# Editing a minibinder against a PilT-like protein

The binder covers a mostly helical surface on a PilT-like protein from Deinococcus gobiensis. Leucine, isoleucine and alanine side chains form an oily patch there, bordered by serines, glutamines and glutamates. Structures and binding outcomes here are all computed, with no experimental measurements behind them.

Target sequence: MCARNIISLQDLNIEQDVRLMFDTNVWMFLIGPQIPEDRAEVHDYSQLLSDLLQRSIKIFCSDIIISELINQHIKFNLSRYKSTVDKRASPKEYRRSQNFIDDIQGILAALEIIKMETIILPTMLDNAKLENMFLDMQTGNNDFNDLIIAQTCLENNIKIVTHDYDYHGYDLDIVTVNQRLLYRPQV

Starting binder sequence: MNEKFSIKKQIMLLILEAKIGGKGEDKKEILEGAKKLKEKVSDENKLANVLAEKAIKKLEEEIKKEK

A model of the two together, with the target as the first chain:
């Protein structure tokens, strides 16, 4: 199984009917707890988001992506707390700290942007979809969450915006600036 | 609003405050803060500018609804 089309972000024609979803890593580049602003790809994805917002074009988001985004924020924040405050802190001790109170505001702010600027699609699974996904997982090459995201994009005629090379292995239309994706050998 | 955060994060936090803030007078104070923050944003930081514009517009609309 492999990507249907891989196009450069620079070649994307942004019309009012464009249907895009950002993967979790792209959201982390844009509204995450620590944005690596020195990376060129962050500027490219930031420009895309600003263009979409300026034109009032809604982005699609998935409940799976929201869950992953929240979990990645929490994981980063706990790791930072351990490295800067208390190397031996338990998650419970972290949750009682002033750092947690401040950190959770960042997660809530990121969620407000998603609520404001995206159409949130629920995951709709049935037995037939699950059977096909389990068959794909038996190859050992696919992650279950990514299979759900790929199915959601397929059903809704949505292109995924991603920097993750691993998405080449899924039945997806991909928009990216990742050179490994753009110049991968075609079969 | 804590100035040790990036300008983009400060704008995101202002959007959150507008959503959970109190009635009209709190929102007017948040609106003035958003306008002042937008004045500090470099023209080259397009995402932060667009986010600030959307926050300001939403606050103005909500203040009008409250009278």
């Amino acid at each position: 199984m492999c990507a249907r089309n891989i196009i450069s972000l620079q070649d994307l024609n942004i019309e009012q009917d464009v249907r895009l979803m950002f993967d979790t890593n792209v959201w982390m580049f844009l509204i995450g707890p620590q944005i690596p602003e020195d990376r060129a790809e962050v500027h490219d994805y930031s420009q895309l988001l600003s263009d979409l917002l300026q034109r009032s074009i809604k982005i699609f988001c998935s409940d799976i992506i929201i869950s992953e985004l929240i979990n990645q924020h929490i994981k980063f924040n706990l790791s930072r707390y351990k490295s800067t405050v208390d190397k031996r802190a338990s998650p419970k001790e972290y949750r009682r700290s002033q750092n947690f109170i401040d950190d959770i505001q960042g997660i809530l702010a990121a969620l407000e942007i998603i609520k404001m600027e995206t159409i949130i699609l629920p995951t709709m699974l049935d037995n037939a979809k699950l059977e096909n996904m389990f068959l794909d997982m038996q190859t050992g090459n696919n992650d279950f969450n990514d299979l759900i995201i790929a199915q959601t994009c397929l059903e809704n005629n949505i292109k995924i915006v991603t920097h993750d090379y691993d998405y080449h292995g899924y039945d997806l239309d991909i928009v990216t600036v990742n050179q490994r994706l753009l110049y991968r050998p075609q079969v | 609003m804590n100035e040790k955060f990036s300008i983009k994060k400060q704008i995101m936090l202002l959007i959150l405050e507008a959503k959970i803030g109190g009635k009209g007078e709190d929102k007017k104070e948040i609106l003035e803060g958003a306008k002042k923050l937008k004045e500090k944003v470099s023209d080259e930081n397009k995402l932060a500018n667009v986010l600030a514009e959307k926050a300001i517009k939403k606050l103005e609309e909500e203040i009008k609804k409250e009278k």

The 67-residue minibinder meets this surface with its first and third helices. The first lies mainly along the target's Gln105 to Met116, and the third along its Ser46 to Gln54. Every edit is to the binder, and each design is built from and compared with the running best, initially the starting sequence.

## Ile20 to Glu

What does Ile20 to Glu do in the first helix? Predicted affinity is about the same. Isoleucine has no steady target contact, and glutamate only grazes the target's Gln105. The binder's Lys8 gains a salt bridge with the target's Glu37, without evident benefit. The running best stays.

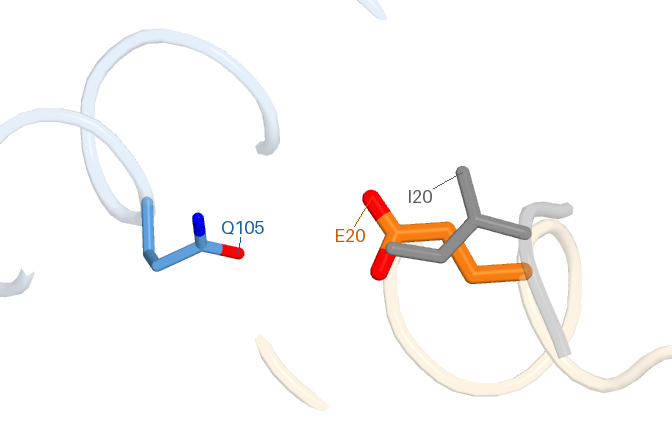
Ile20 to Glu beside the target's Gln105, with the old side chain gray, the new one orange and target residues blue. Only one of the repeated predictions is pictured each time, with dashes for its possible hydrogen bonds; a bond that most other predictions lack is treated as absent in the text.

## Ala18 to Gly

Does Ala18 to Gly, in the same helix, matter? The design is predicted to bind about as well as before. Neither residue makes steady contact with the target, and the edit is left behind.

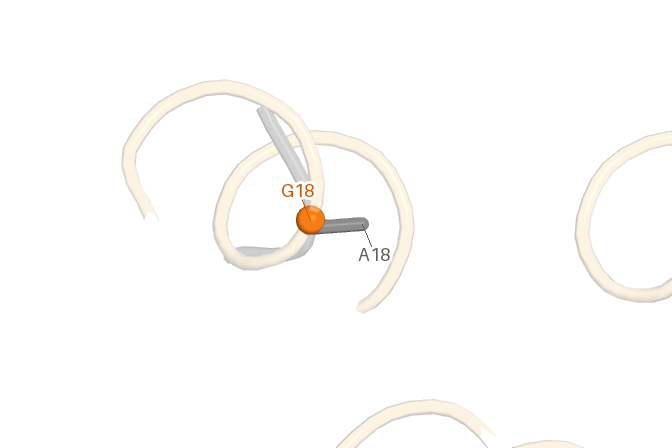
Ala18 to Gly, with no target residue close enough to draw.

## Ile15 to Pro and Leu51 to Asp

How do Ile15 to Pro and Leu51 to Asp fare together? Predicted affinity is far lower, and the model cannot place the binder reliably. Ile15 normally rests on the target's Met116, and Leu51 on its Leu53 and Ile113. Proline can disrupt a helix and aspartate puts charge against oily groups, so either could be responsible. Both are dropped.

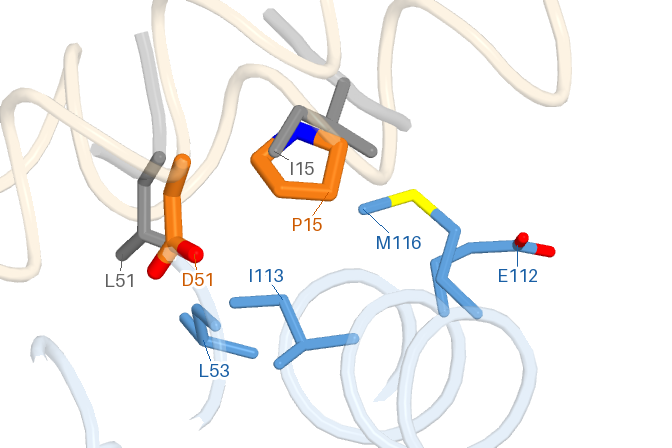
Ile15 to Pro and Leu51 to Asp, laid onto the earlier pose, with the target's Leu53, Glu112, Ile113 and Met116.

## Leu16 to Ile, Leu51 to Ile and Lys54 to Glu

What comes of combining Leu16 to Ile, Leu51 to Ile and Lys54 to Glu? This design is predicted to bind far worse, with no dependable pose. In the running best, Leu16 lies against the target's Gln105, Leu108 and Ala109, and Lys54 forms a salt bridge with its Glu117. Glutamate could repel that partner, while the isoleucines reshape hydrophobic contacts. The causes cannot be separated, and nothing is kept.

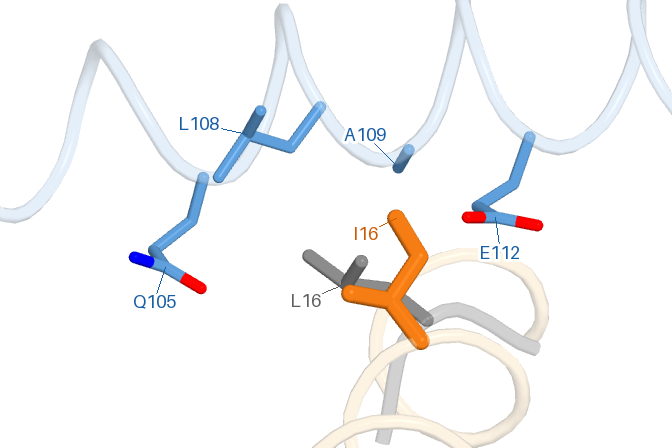
Leu16 to Ile, laid onto the earlier pose, with the target's Gln105, Leu108, Ala109 and Glu112.

## Met12 to Leu

What about Met12 to Leu in the first helix? Predicted binding is essentially unchanged. Methionine reaches the target's Ile31, Ala109, Ala110 and Ile113, whereas the shorter leucine keeps only Ala109. New contacts may compensate, including a hydrogen bond from the binder's Lys9 to the backbone of the target's Gly32. Met12 stays.

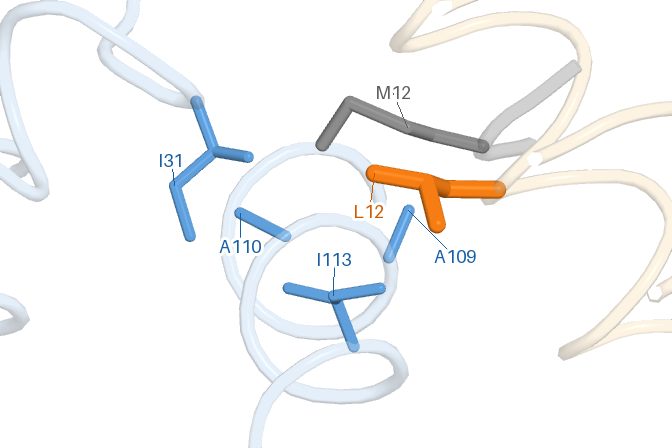
Met12 to Leu among the target's Ile31, Ala109, Ala110 and Ile113.

## Glu53 to Arg

Does Glu53 to Arg, a charge reversal in the third helix, register? Predicted affinity holds about level. Glutamate has no steady partner on the target, and arginine merely brushes its Gln54, suggesting that charge matters little here. The edit is not kept.

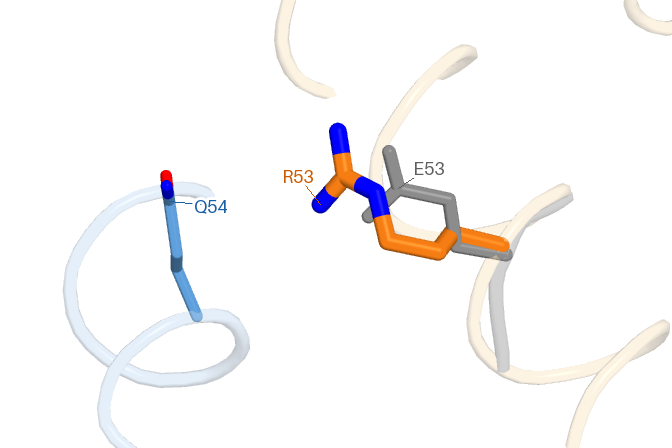
Glu53 to Arg near the target's Gln54.

## Leu16 to Tyr

How does the interface take Leu16 to Tyr? The design is predicted to bind much as before. Tyrosine meets the same target residues as leucine, Gln105, Leu108 and Ala109, so there seems to be room for a ring but little reward. Leucine remains.

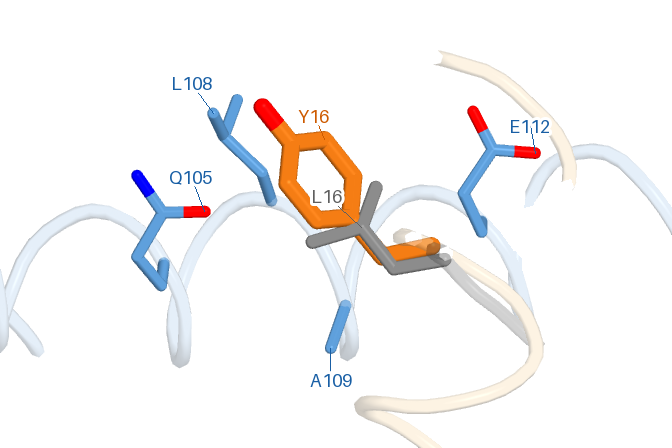
Leu16 to Tyr with the target's Gln105, Leu108, Ala109 and Glu112.

## Val50 to Asp

What happens with Val50 to Asp in the third helix? Predicted affinity is lower, and the pose becomes uncertain. Valine sits against the target's Leu53 and Gln54. Aspartate probably pays a price for shedding water beside that leucine, with no opposite charge to offset it. Valine is retained.

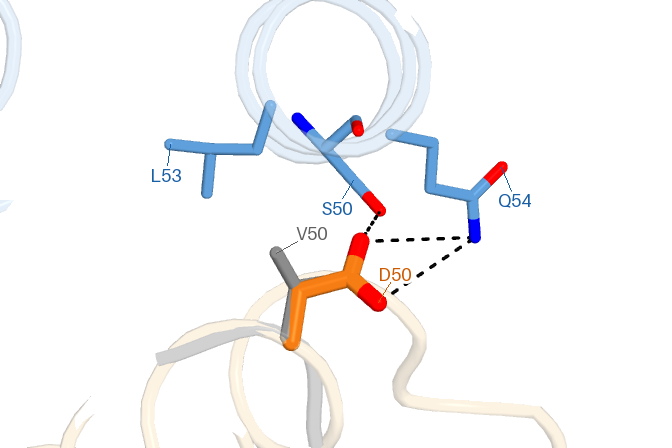
Val50 to Asp with the target's Ser50, Leu53 and Gln54.

## Lys8 to Tyr, Leu16 to Val and Lys46 to His

Where do Lys8 to Tyr, Leu16 to Val and Lys46 to His lead? The design is predicted to bind worse and has no trustworthy pose. Beforehand, Lys8 hydrogen-bonds to the backbone of the target's Leu30, while Lys46 only skims its Gln47 and Ser50. Losing that bond or shortening the side chain at position 16 could hurt, but neither is tested alone. All are discarded.

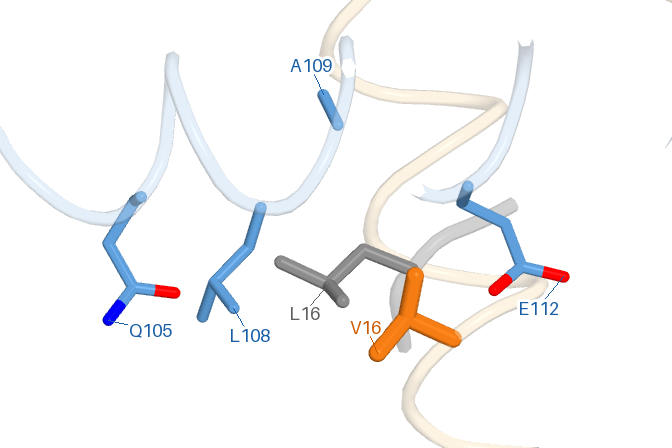
Leu16 to Val with the target's Gln105, Leu108, Ala109 and Glu112.

## Lys19 to Ala and Leu51 to Phe

And Lys19 to Ala with Leu51 to Phe? Predicted affinity is higher, making this the running best. Alanine still touches the target's Glu112, as lysine did. Phenylalanine keeps leucine's contacts with the target's Leu53 and Ile113 and also reaches Ile31 and Leu49. Fuller coverage of the oily patch is a plausible reason, though the edits arrive together and neither can take sole credit.

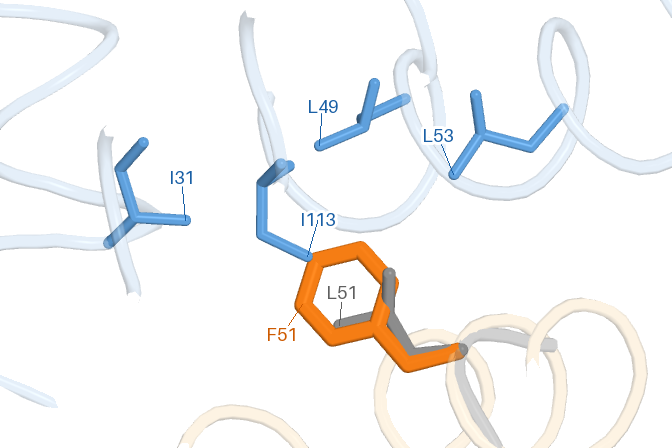
Leu51 to Phe among the target's Ile31, Leu49, Leu53 and Ile113.

## Ala18 to Gly, alongside Ala19 and Phe51

What does Ala18 to Gly do in this background? This time the design is predicted to bind better, and it becomes the running best. Position 18 still has no steady target contact, so the contacts do not explain the gain.

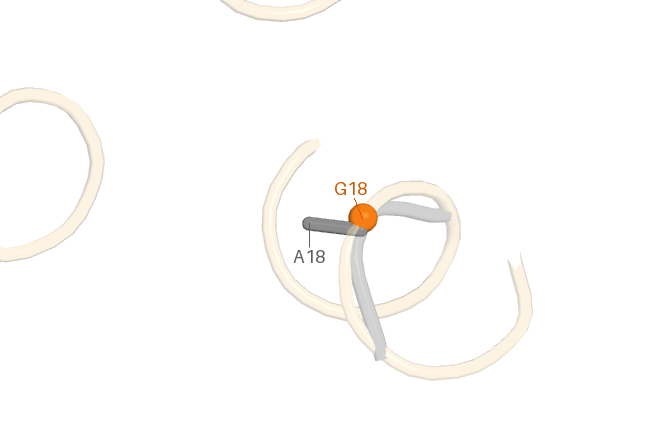
Ala18 to Gly, with no target residue within drawing range.

## Leu13 to Val and Lys58 to Leu

How does the binder respond to Leu13 to Val and Lys58 to Leu? Predicted affinity is far lower. Leu13 lies against the target's Gln105, but valine only grazes Ala109. Position 58 makes slight contact with the target's Met116 either way. The binder's Leu16 also loses the target's Gln105, and Phe51 loses Leu49, suggesting a shifted fit that cannot be pinned on either edit. Neither is carried forward.

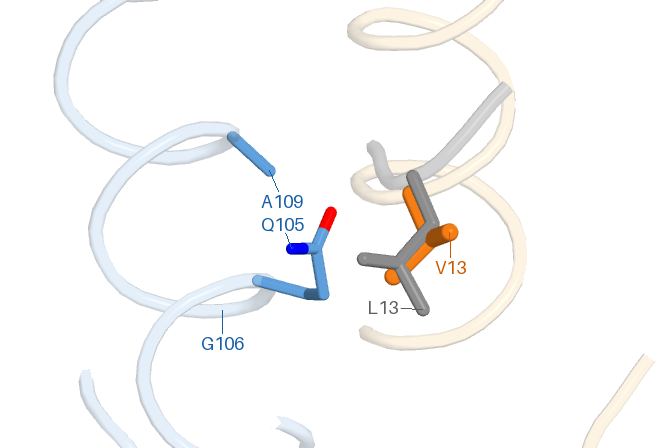
Leu13 to Val with the target's Gln105, Gly106 and Ala109.

## Lys54 to Arg

Does Lys54 to Arg make a difference? It is predicted to bind better and becomes the running best. Arginine preserves the salt bridge with the target's Glu117 and the packing against Leu53, and adds a hydrogen bond to Leu53's backbone. Its broad, hydrogen-donating tip probably serves both partners, outweighing the nearby positive charge of the target's Lys58.

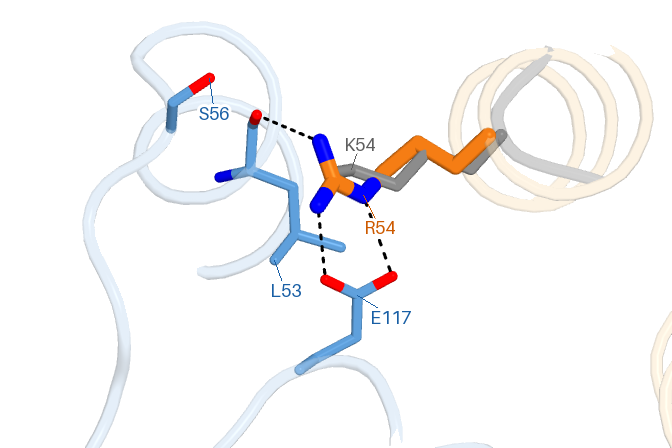
Lys54 to Arg with the target's Leu53, Ser56 and Glu117.

## Leu16 to Ile

What does Leu16 to Ile do by itself? The design is predicted to bind far worse, with no reliable placement. Leucine here contacts the target's Gln105, Leu108, Ala109 and Glu112. Isoleucine is equal in size but branches next to the backbone, which may spoil the fit or strain the helix. That reading agrees with tyrosine being tolerated and with valine, similarly branched, appearing in a design with lower predicted affinity. Leu16 stays.

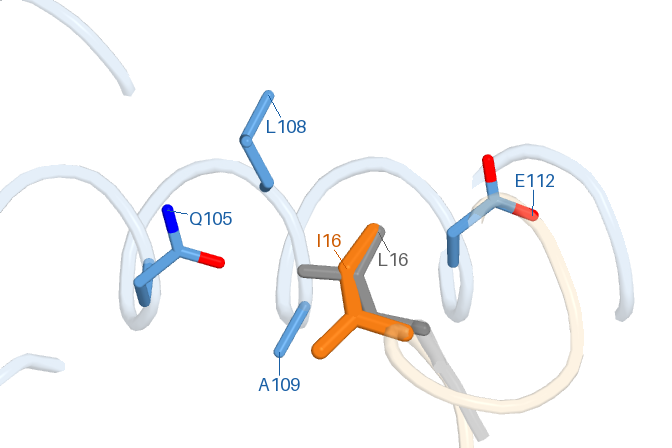
Leu16 to Ile with the target's Gln105, Leu108, Ala109 and Glu112.

## Ile20 to Glu, Ala34 to Leu and Val50 to Thr

What follows from Ile20 to Glu, Ala34 to Leu and Val50 to Thr? Predicted affinity is higher, and all are carried forward. Glu20 again just grazes the target's Gln105, and position 34, in the second helix, has no steady target contact before or after. Threonine keeps valine's packing on the target's Ser50, Leu53 and Gln54 while hydrogen-bonding to Ser50 and Gln54. Unlike aspartate, it offers polarity without charge. The backbone of the binder's Lys46 also bonds to Ser50, while Leu16 loses the target's Gln105 and Glu112. Thr50 is a plausible contributor, but it is not tested alone.

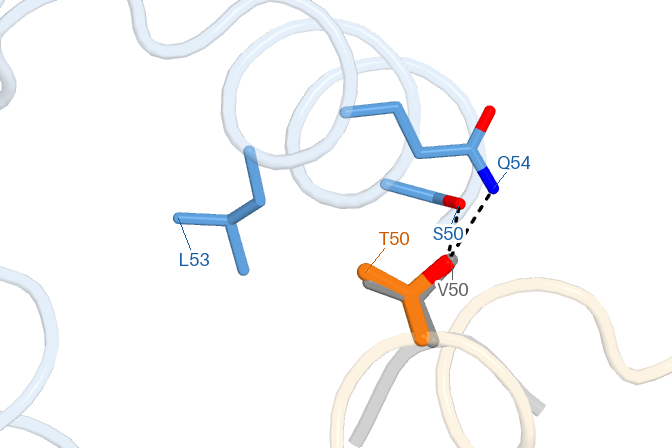
Val50 to Thr with the target's Ser50, Leu53 and Gln54.

## What this target wants

The best design overall carries Gly18, Ala19, Glu20, Leu34, Thr50, Phe51 and Arg54. It is predicted to bind far better than the start, with a confidently modelled interface.

Final binder sequence: MNEKFSIKKQIMLLILEGAEGGKGEDKKEILEGLKKLKEKVSDENKLANTFAERAIKKLEEEIKKEK

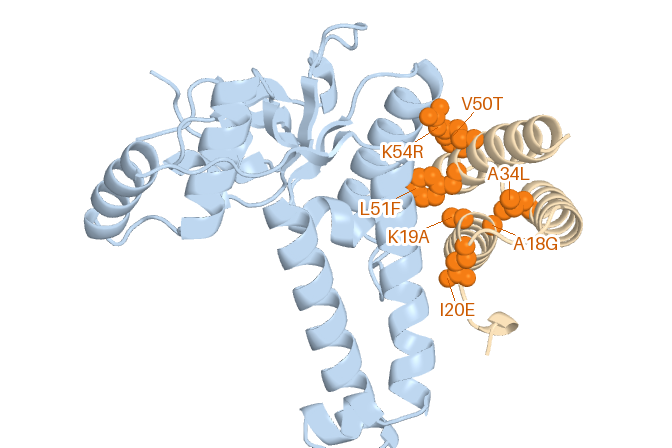
The final complex, with the target pale blue, the binder pale orange and side chains that differ from the start as orange spheres.

The predictions favor hydrophobic side chains across the target's Ile31, Leu49, Leu53, Ala109 and Ile113, supplied by the binder's Met12, Leu47 and Phe51, with Leu13, Ile15 and Leu16 extending the contact. Leucine is tolerated at binder position 12, and tyrosine at 16. At the rim, they favor arginine at 54, facing the target's Glu117, and a small uncharged residue such as threonine at 50. Lys8 keeps its bond to the backbone of the target's Leu30.

They argue against isoleucine at binder position 16 and aspartate at 50. Proline at 15, valine at 13 or 16, aspartate at 51 and glutamate at 54 are also suspect, though each appears only alongside other edits.